# Substitutions in a minibinder against a Gammaproteobacteria acyltransferase

The target is an acyltransferase from Gammaproteobacteria.

Target sequence: MIRKFYYILRSKLFIWNVRRKKGIVGCGAILNNGNYISPHNITIGKFCYIGPSASLYARGGIDIGDGTIIGPRVIIHTSNHDYNSTECVPYGHNYVHKKVTIGKAVWIGDSVIILPGSSIGDGCIISAGSVVRGNLEPYSIYSGNPAMLISKRKNSNDFEINVKDENFYLKRKL

Starting binder sequence: SDELEEEVKEEMKELFKKLDPDFNPDSVRAVISGMSPEEKRLMLEMLQEAPGDSSVMQLFKNILKQELEEDEDN

All structures and binding outcomes here are model predictions, so experiments might show something different.

## Trial 1: M43V/E45W

With M43V/E45W, the binder is predicted to bind more weakly than the starting design, which remains the template (the best design so far). In its third helix, Met43 lies against the target's Leu9 and Leu13, while Glu45 touches target Trp16 and forms a salt bridge with Arg20. Valine has less reach and tryptophan has no charge, so either could hurt, but the variant cannot be placed reliably on the target.

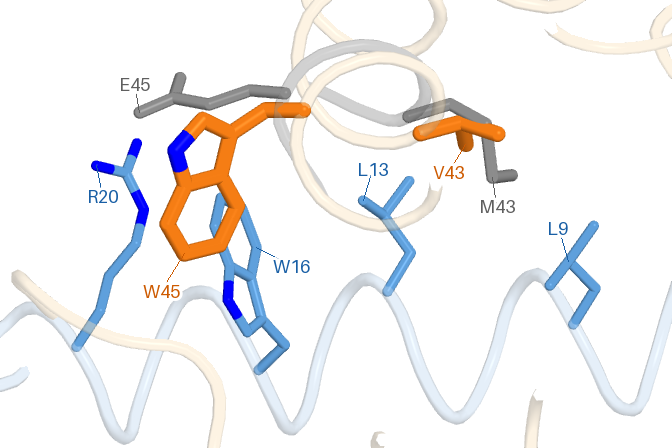
M43V/E45W laid onto the template's pose, with old side chains in gray, new ones in orange and target residues Leu9, Leu13, Trp16 and Arg20 in blue. In every panel, a dashed line is a polar contact in that particular model; some don't hold up in repeat predictions, and the text doesn't count them.

## Trial 2: F23A/M46N

Predicted affinity is much lower with F23A/M46N. The template's Phe23, in a loop, touches target Ile2, and its Met46, in helix 3, covers target Leu13 and Trp16. No trustworthy pose emerges. Both substitutions remove hydrophobic surface, a plausible cause, though their shares cannot be separated.

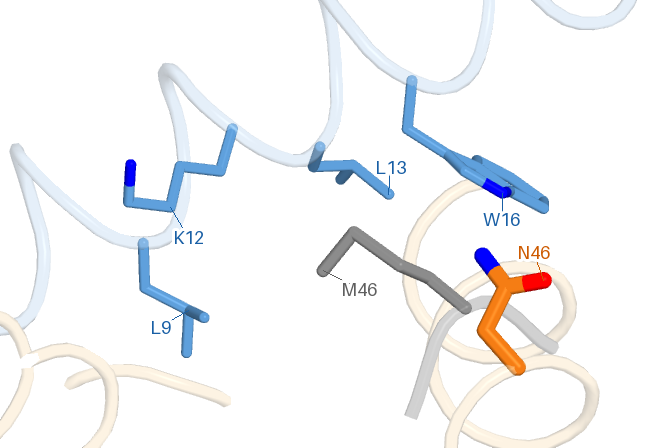
M46N laid onto the template's pose, with target Leu9, Lys12, Leu13 and Trp16.

## Trial 3: M43R

M43R is predicted to bind much more weakly. The variant's position on the target is uncertain, but arginine would bring a charge to where methionine meets target Leu9 and Leu13. Leucines offer nothing to compensate for stripping water from a charged group, which probably explains the loss.

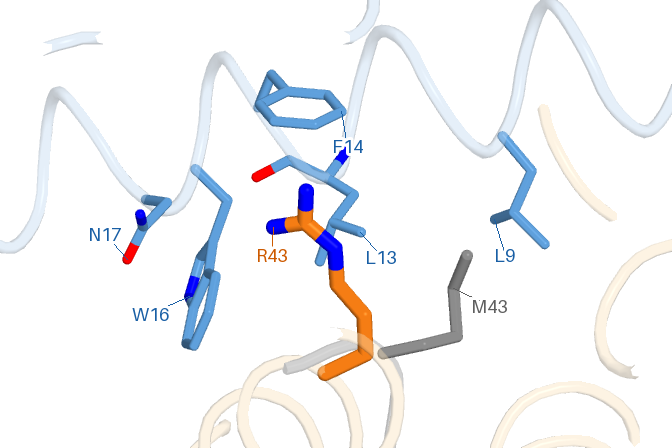
M43R laid onto the template's pose, with target Leu9, Leu13, Phe14, Trp16 and Asn17.

## Trial 4: M43V

On its own, M43V lowers predicted affinity and again leaves the pose unresolved. It is therefore enough to produce a loss like that in trial 1. Being hydrophobic seems insufficient here: valine may be too short to reach target Leu9 and Leu13, and branching next to the backbone makes it less comfortable in a helix.

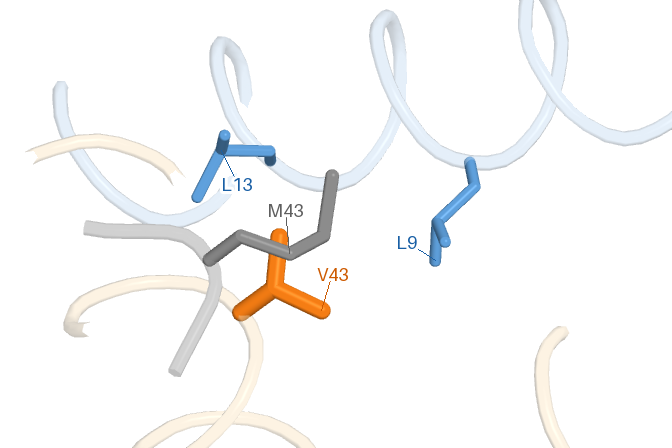
M43V with target Leu9 and Leu13.

## Trial 5: L4E/M46F

The L4E/M46F variant is predicted to bind much more tightly and becomes the template. In the binder's first helix, Leu4 only grazed target Arg19, whereas Glu4 rests against it and makes a hydrogen bond involving the backbone. Phe46 gives up methionine's contact with target Leu13 but sets an aromatic ring against Trp16.

Helix 1 also engages more widely: Asp2 forms a salt bridge with target Lys22, Glu5 meets Arg20 and Val8 meets Lys12. Some contacts go, including binder Glu49's hydrogen bond to target Trp16. An acid near basic residues and a ring beside tryptophan both make chemical sense, so neither can take sole credit.

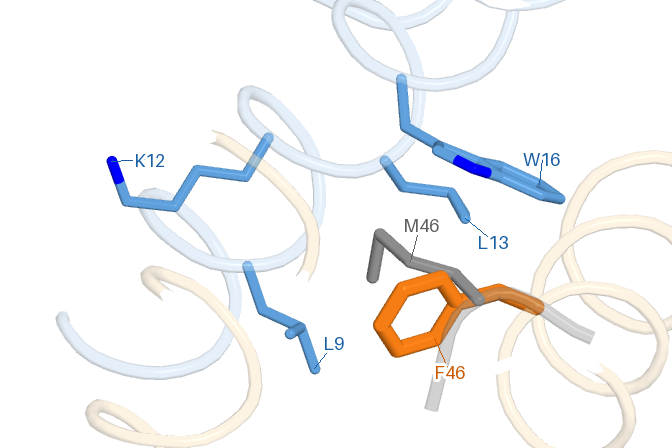
M46F with target Leu9, Lys12, Leu13 and Trp16.

## Trial 6: F46A

Predicted affinity falls sharply with F46A. Alanine removes the ring that lay against target Trp16, and the binder no longer has a well-defined pose. This suggests that position 46 needs bulk, although it does not show that phenylalanine beats the original methionine.

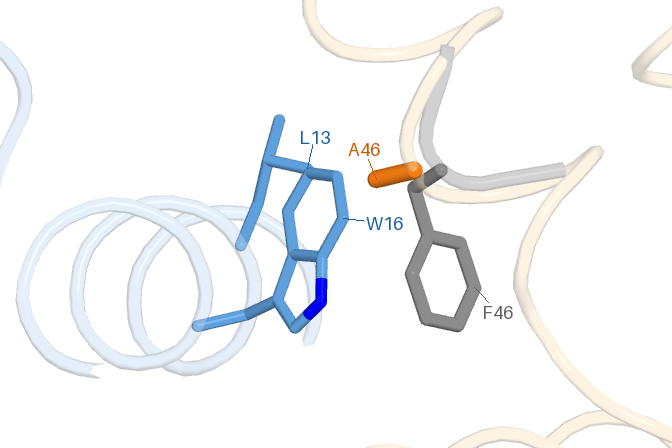
F46A laid onto the template's pose, with target Leu13 and Trp16.

## Trial 7: L42F/E49D

Together, L42F/E49D give a binder predicted to bind much more weakly, with no dependable pose. In helix 3 of the template, Leu42 nestles among target Leu13, Phe14, Trp16 and Asn17, and Glu49 touches Trp16. A rigid ring may crowd the first site, while the shorter aspartate may fall short of the second.

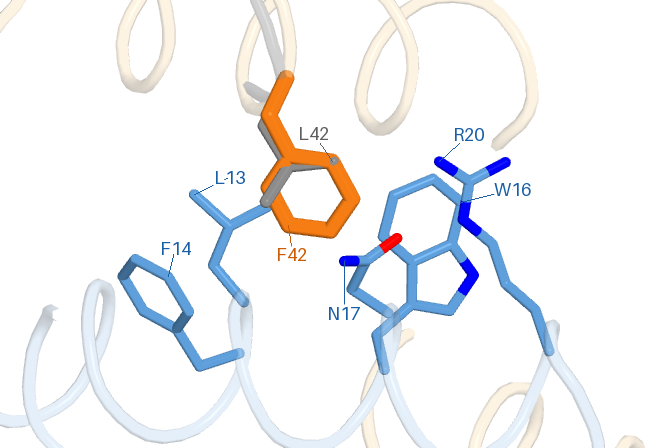
L42F laid onto the template's pose, with target Leu13, Phe14, Trp16, Asn17 and Arg20.

## Trial 8: E5D/F46M

E5D/F46M has lower predicted affinity. The restored Met46 touches both target Leu13 and Trp16, but Asp5 fails to hold the contact that Glu5 made with target Arg20. Binder Asp2 also loses its salt bridge to target Lys22, and Glu4 its hydrogen bond to Arg19. The start of helix 1 seems to loosen, whether through the shorter acid, the missing ring or both.

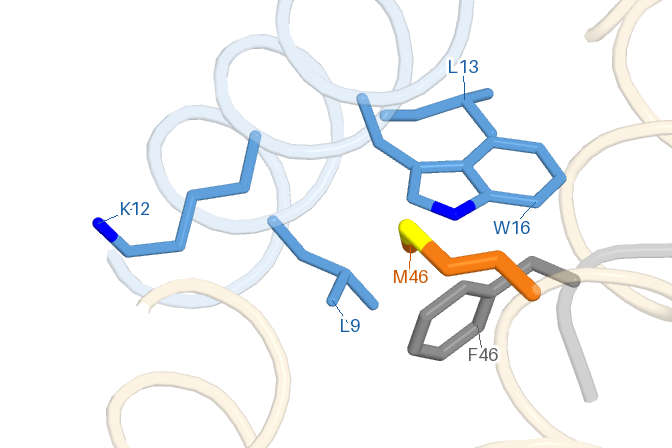
F46M with target Leu9, Lys12, Leu13 and Trp16.

## Trial 9: K9A/E39K

The binder carrying K9A/E39K is predicted to bind far more weakly. The template's Lys9, in helix 1, lies along target Trp16. Its Glu39, in helix 3, hydrogen-bonds to target Tyr6, forms a salt bridge with Arg10 and touches Phe14. The variant's placement is unclear, but alanine would shrink the Trp16 contact, and lysine would put a positive charge beside Arg10.

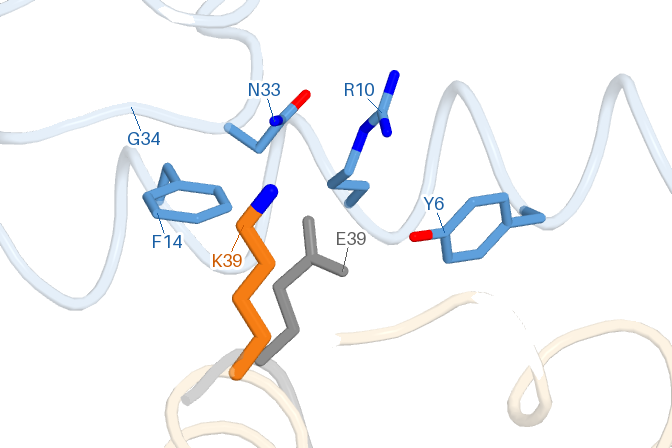
E39K laid onto the template's pose, with target Tyr6, Arg10, Phe14, Asn33 and Gly34.

## Trial 10: E5Q/E45W

Predicted affinity is much lower for E5Q/E45W, and no reliable complex emerges. Both binder glutamates meet target Arg20, Glu5 by lying against it and Glu45 through a salt bridge. Neutralizing both probably removes attraction to this arginine, though tryptophan's bulk could also contribute.

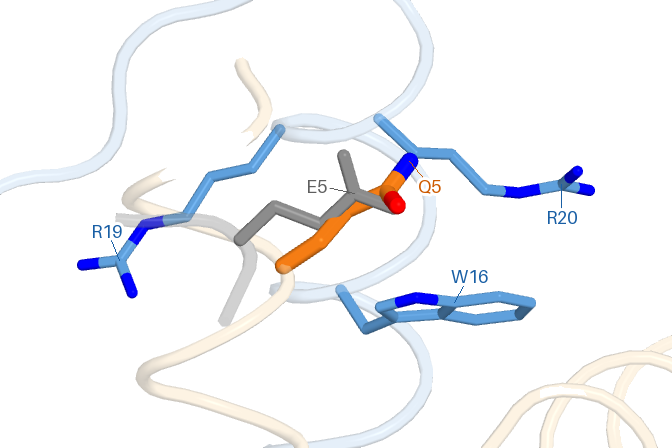
E5Q laid onto the template's pose, with target Trp16, Arg19 and Arg20.

## Trial 11: V8E/E39L

V8E/E39L is predicted to bind more weakly. In helix 1, Glu8 gains salt bridges to target Lys12 and Arg19 but abandons Val8's contacts with Ile15 and Trp16. Leu39 makes the opposite trade, touching target Tyr6, Arg10, Leu13 and Phe14 without glutamate's hydrogen bond or salt bridge. The new contacts apparently do not repay the lost ones.

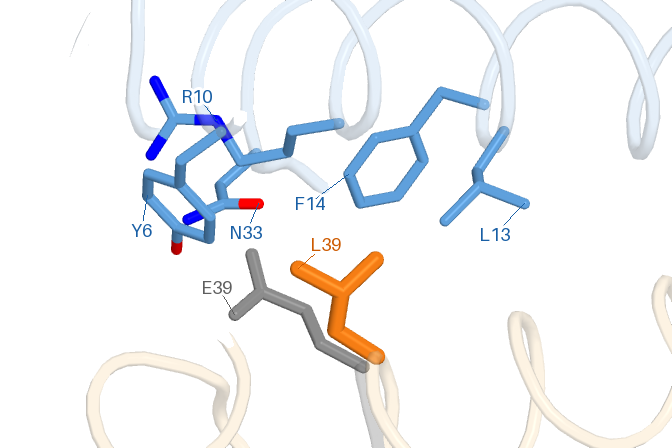
E39L with target Tyr6, Arg10, Leu13, Phe14 and Asn33.

## Trial 12: E7R/L15K

With E7R/L15K, predicted affinity drops. In helix 1, Glu7 formed a salt bridge with target Arg19, and Leu15 sat among target Phe5, Ile8 and Leu9. Neither replacement keeps a stable contact, as might be expected of positive charges facing an arginine and a greasy patch. The binder shifts, gaining helix 2 contacts with target Ile2, Arg3 and Tyr6 while its Asp2 and Glu4 let go of Lys22 and Arg19.

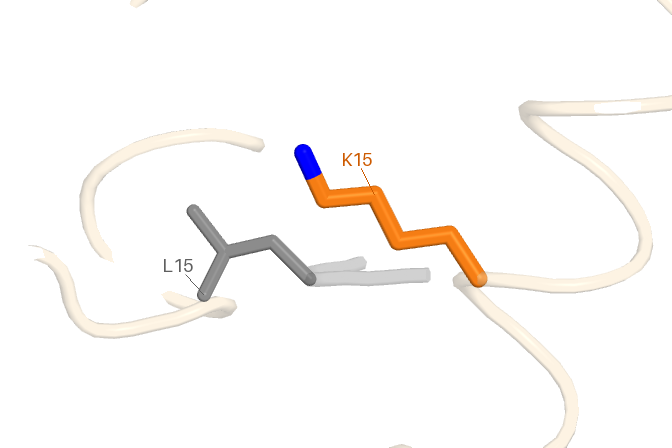
L15K with the old binder laid onto the new pose, where no target residue is close enough to be drawn.

## Trial 13: G34M

G34M is predicted to bind more tightly, and this variant becomes the template. Gly34, in helix 2, scarcely reached target Tyr6. Methionine lies against both Arg3 and Tyr6, and a hydrogen bond involving the backbone forms with Tyr6. Filling this space, with a residue better suited to a helix, likely accounts for the gain.

Binder Val31 also picks up target Phe5, while Phe23 leaves target Ile2. Binder Glu39 now touches target Arg10 without a salt bridge, so that bridge appears dispensable.

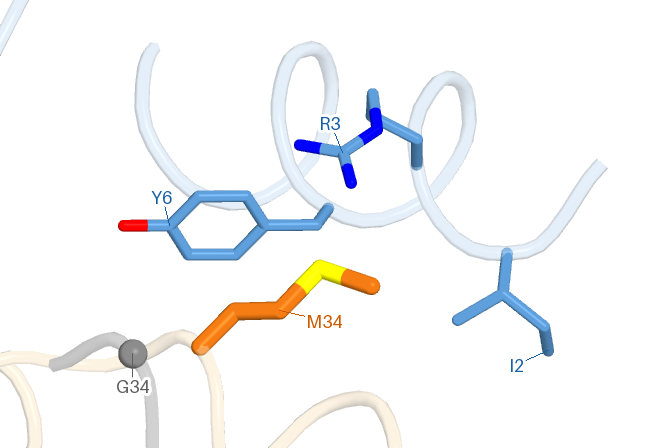
G34M with target Ile2, Arg3 and Tyr6.

## Trial 14: M35F

Predicted affinity is far lower with M35F. Met35, in the loop after helix 2, rests on target Tyr6, but the variant adopts a different pose, with Phe35 against target Leu9 and Lys12. The rigid ring may not fit where the flexible methionine did.

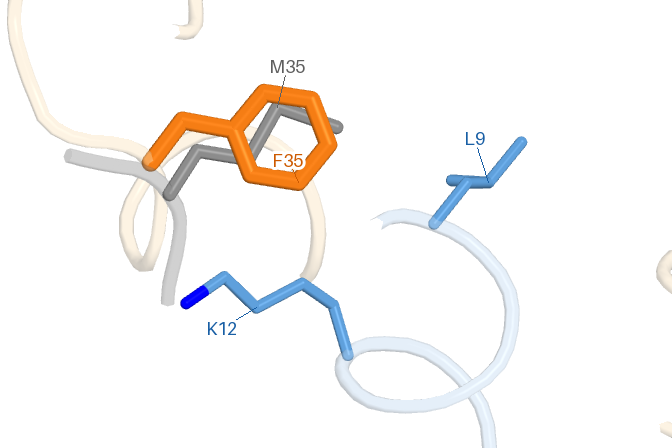
M35F with the old binder laid onto the new pose, beside target Leu9 and Lys12.

## Trial 15: E11Y/E49D

The E11Y/E49D variant is predicted to bind more weakly. Tyr11, in helix 1, still touches target Lys12 but cannot make glutamate's salt bridge. Asp49 only brushes target Trp16 and Arg20, where Glu49 lay against the former and paired with the latter. Binder Glu4 gains a salt bridge to target Arg19, but Asp2 loses its own to Lys22. Both the charge and the reach of these acids may matter.

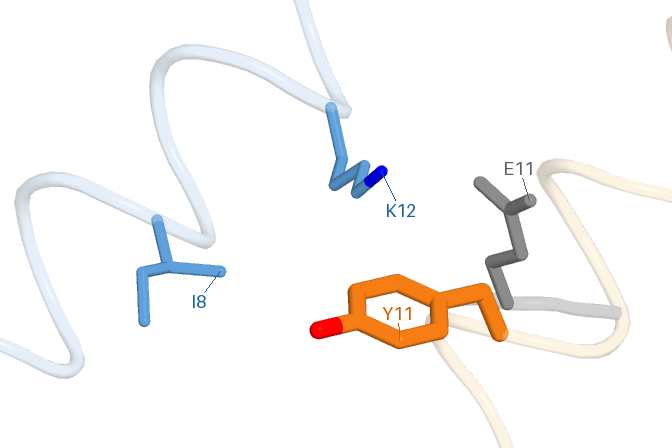
E11Y with target Ile8 and Lys12.

## Trial 16: V8I/E39F

V8I/E39F lowers predicted affinity. Ile8 keeps valine's contacts with target Lys12, Ile15 and Trp16. Phe39 spreads over target Tyr6, Arg10, Leu13 and Phe14 but cannot keep the hydrogen bond to Tyr6. Binder Met35 also leaves Tyr6, and Glu7 loses its salt bridge to target Arg19. As in trial 11, a hydrophobic residue 39 accompanies a loss, though neither trial tests it alone.

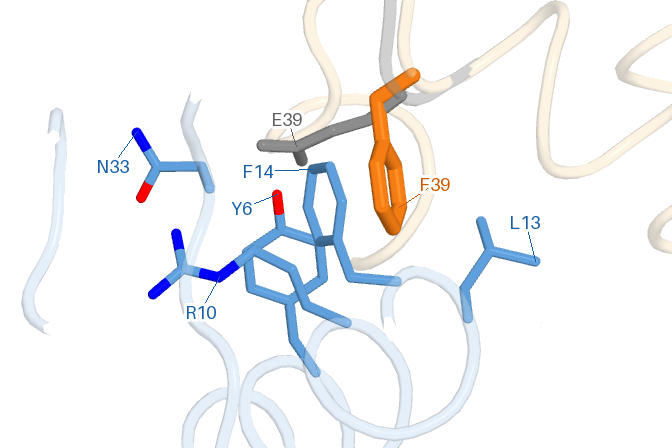
E39F with target Tyr6, Arg10, Leu13, Phe14 and Asn33.

## Trial 17: D22Q/M43L

Predicted affinity is about the same with D22Q/M43L, and the template stays as it is. In the binder's loop, Asp22 had no lasting target contact, and Gln22 merely skims target Met1. Leu43 preserves the contacts with target Leu9 and Leu13, suggesting that leucine has the reach valine lacked.

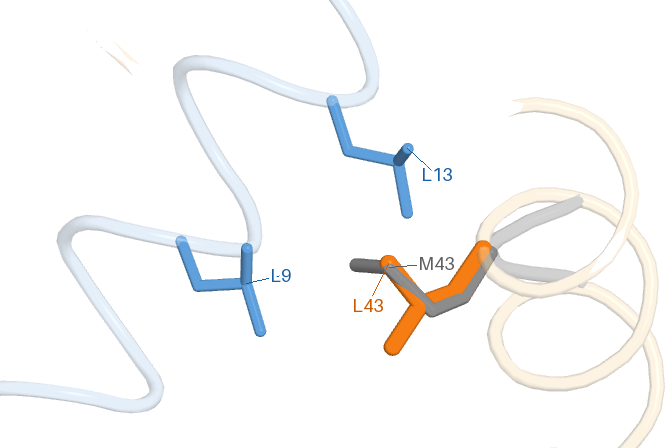
M43L with target Leu9 and Leu13.

## Trial 18: F46A

Made in the template that now includes Met34, F46A is again predicted to bind more weakly. This time there is a pose, in which Ala46 still touches target Trp16, presumably over less area. Binder Glu45 gains a contact with that tryptophan, but Asp2 loses target Lys22, Val8 loses Ile15 and Glu39 loses Arg10. The loss is milder than in trial 6, perhaps because Met34 helps hold the binder in place.

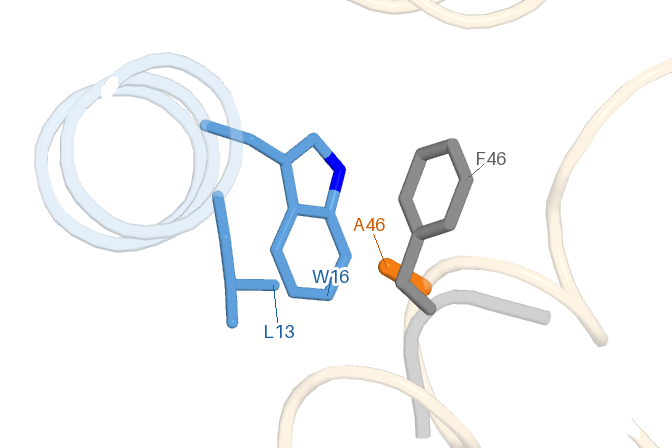
F46A with target Leu13 and Trp16.

## The final design

The best design overall comes from trial 13 and carries L4E/G34M/M46F. It is predicted to bind much more tightly than the starting design, with a confidently modelled interface.

Final binder sequence: SDEEEEEVKEEMKELFKKLDPDFNPDSVRAVISMMSPEEKRLMLEFLQEAPGDSSVMQLFKNILKQELEEDEDN

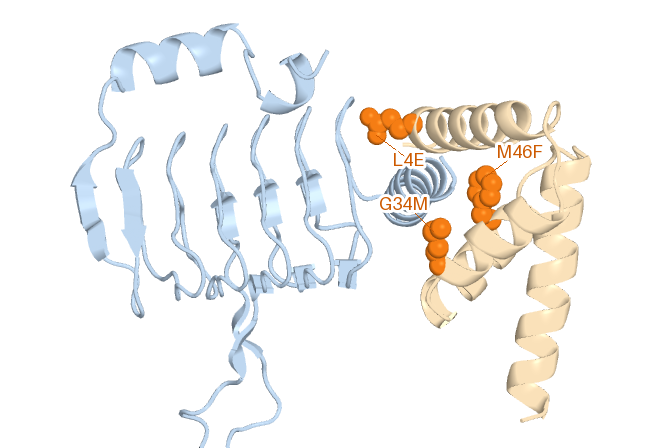
The final complex, with the target in pale blue, the binder in pale orange and the side chains that differ from the start as orange spheres.

## What this target wants from a binder

The predictions favor hydrophobic cover along the target's helix from Ile2 to Trp16. Binder Leu15, Phe16 and Leu19 share the patch around target Phe5 and Leu9, while Val8, Met12 and Leu42 continue toward Leu13 and Trp16. Position 43 does best with methionine or leucine, and position 46 with a large side chain, phenylalanine in the best design. Methionines at 34 and 35 suit the area around target Tyr6.

Around this core, the predictions favor acids facing the target's basic residues: Glu11 for Lys12, Glu4 and Glu7 for Arg19, Glu5, Glu45 and Glu49 for Arg20, and Asp2 for Lys22. Glu39 adds a hydrogen bond to target Tyr6. The evidence for these acids is less direct, since none was changed alone.

The clearest things to avoid are arginine or valine at binder position 43, alanine at 46 and phenylalanine at 35. Paired substitutions also argue against a charge at 15, a ring at 42, and shortening, neutralizing or reversing the interface glutamates.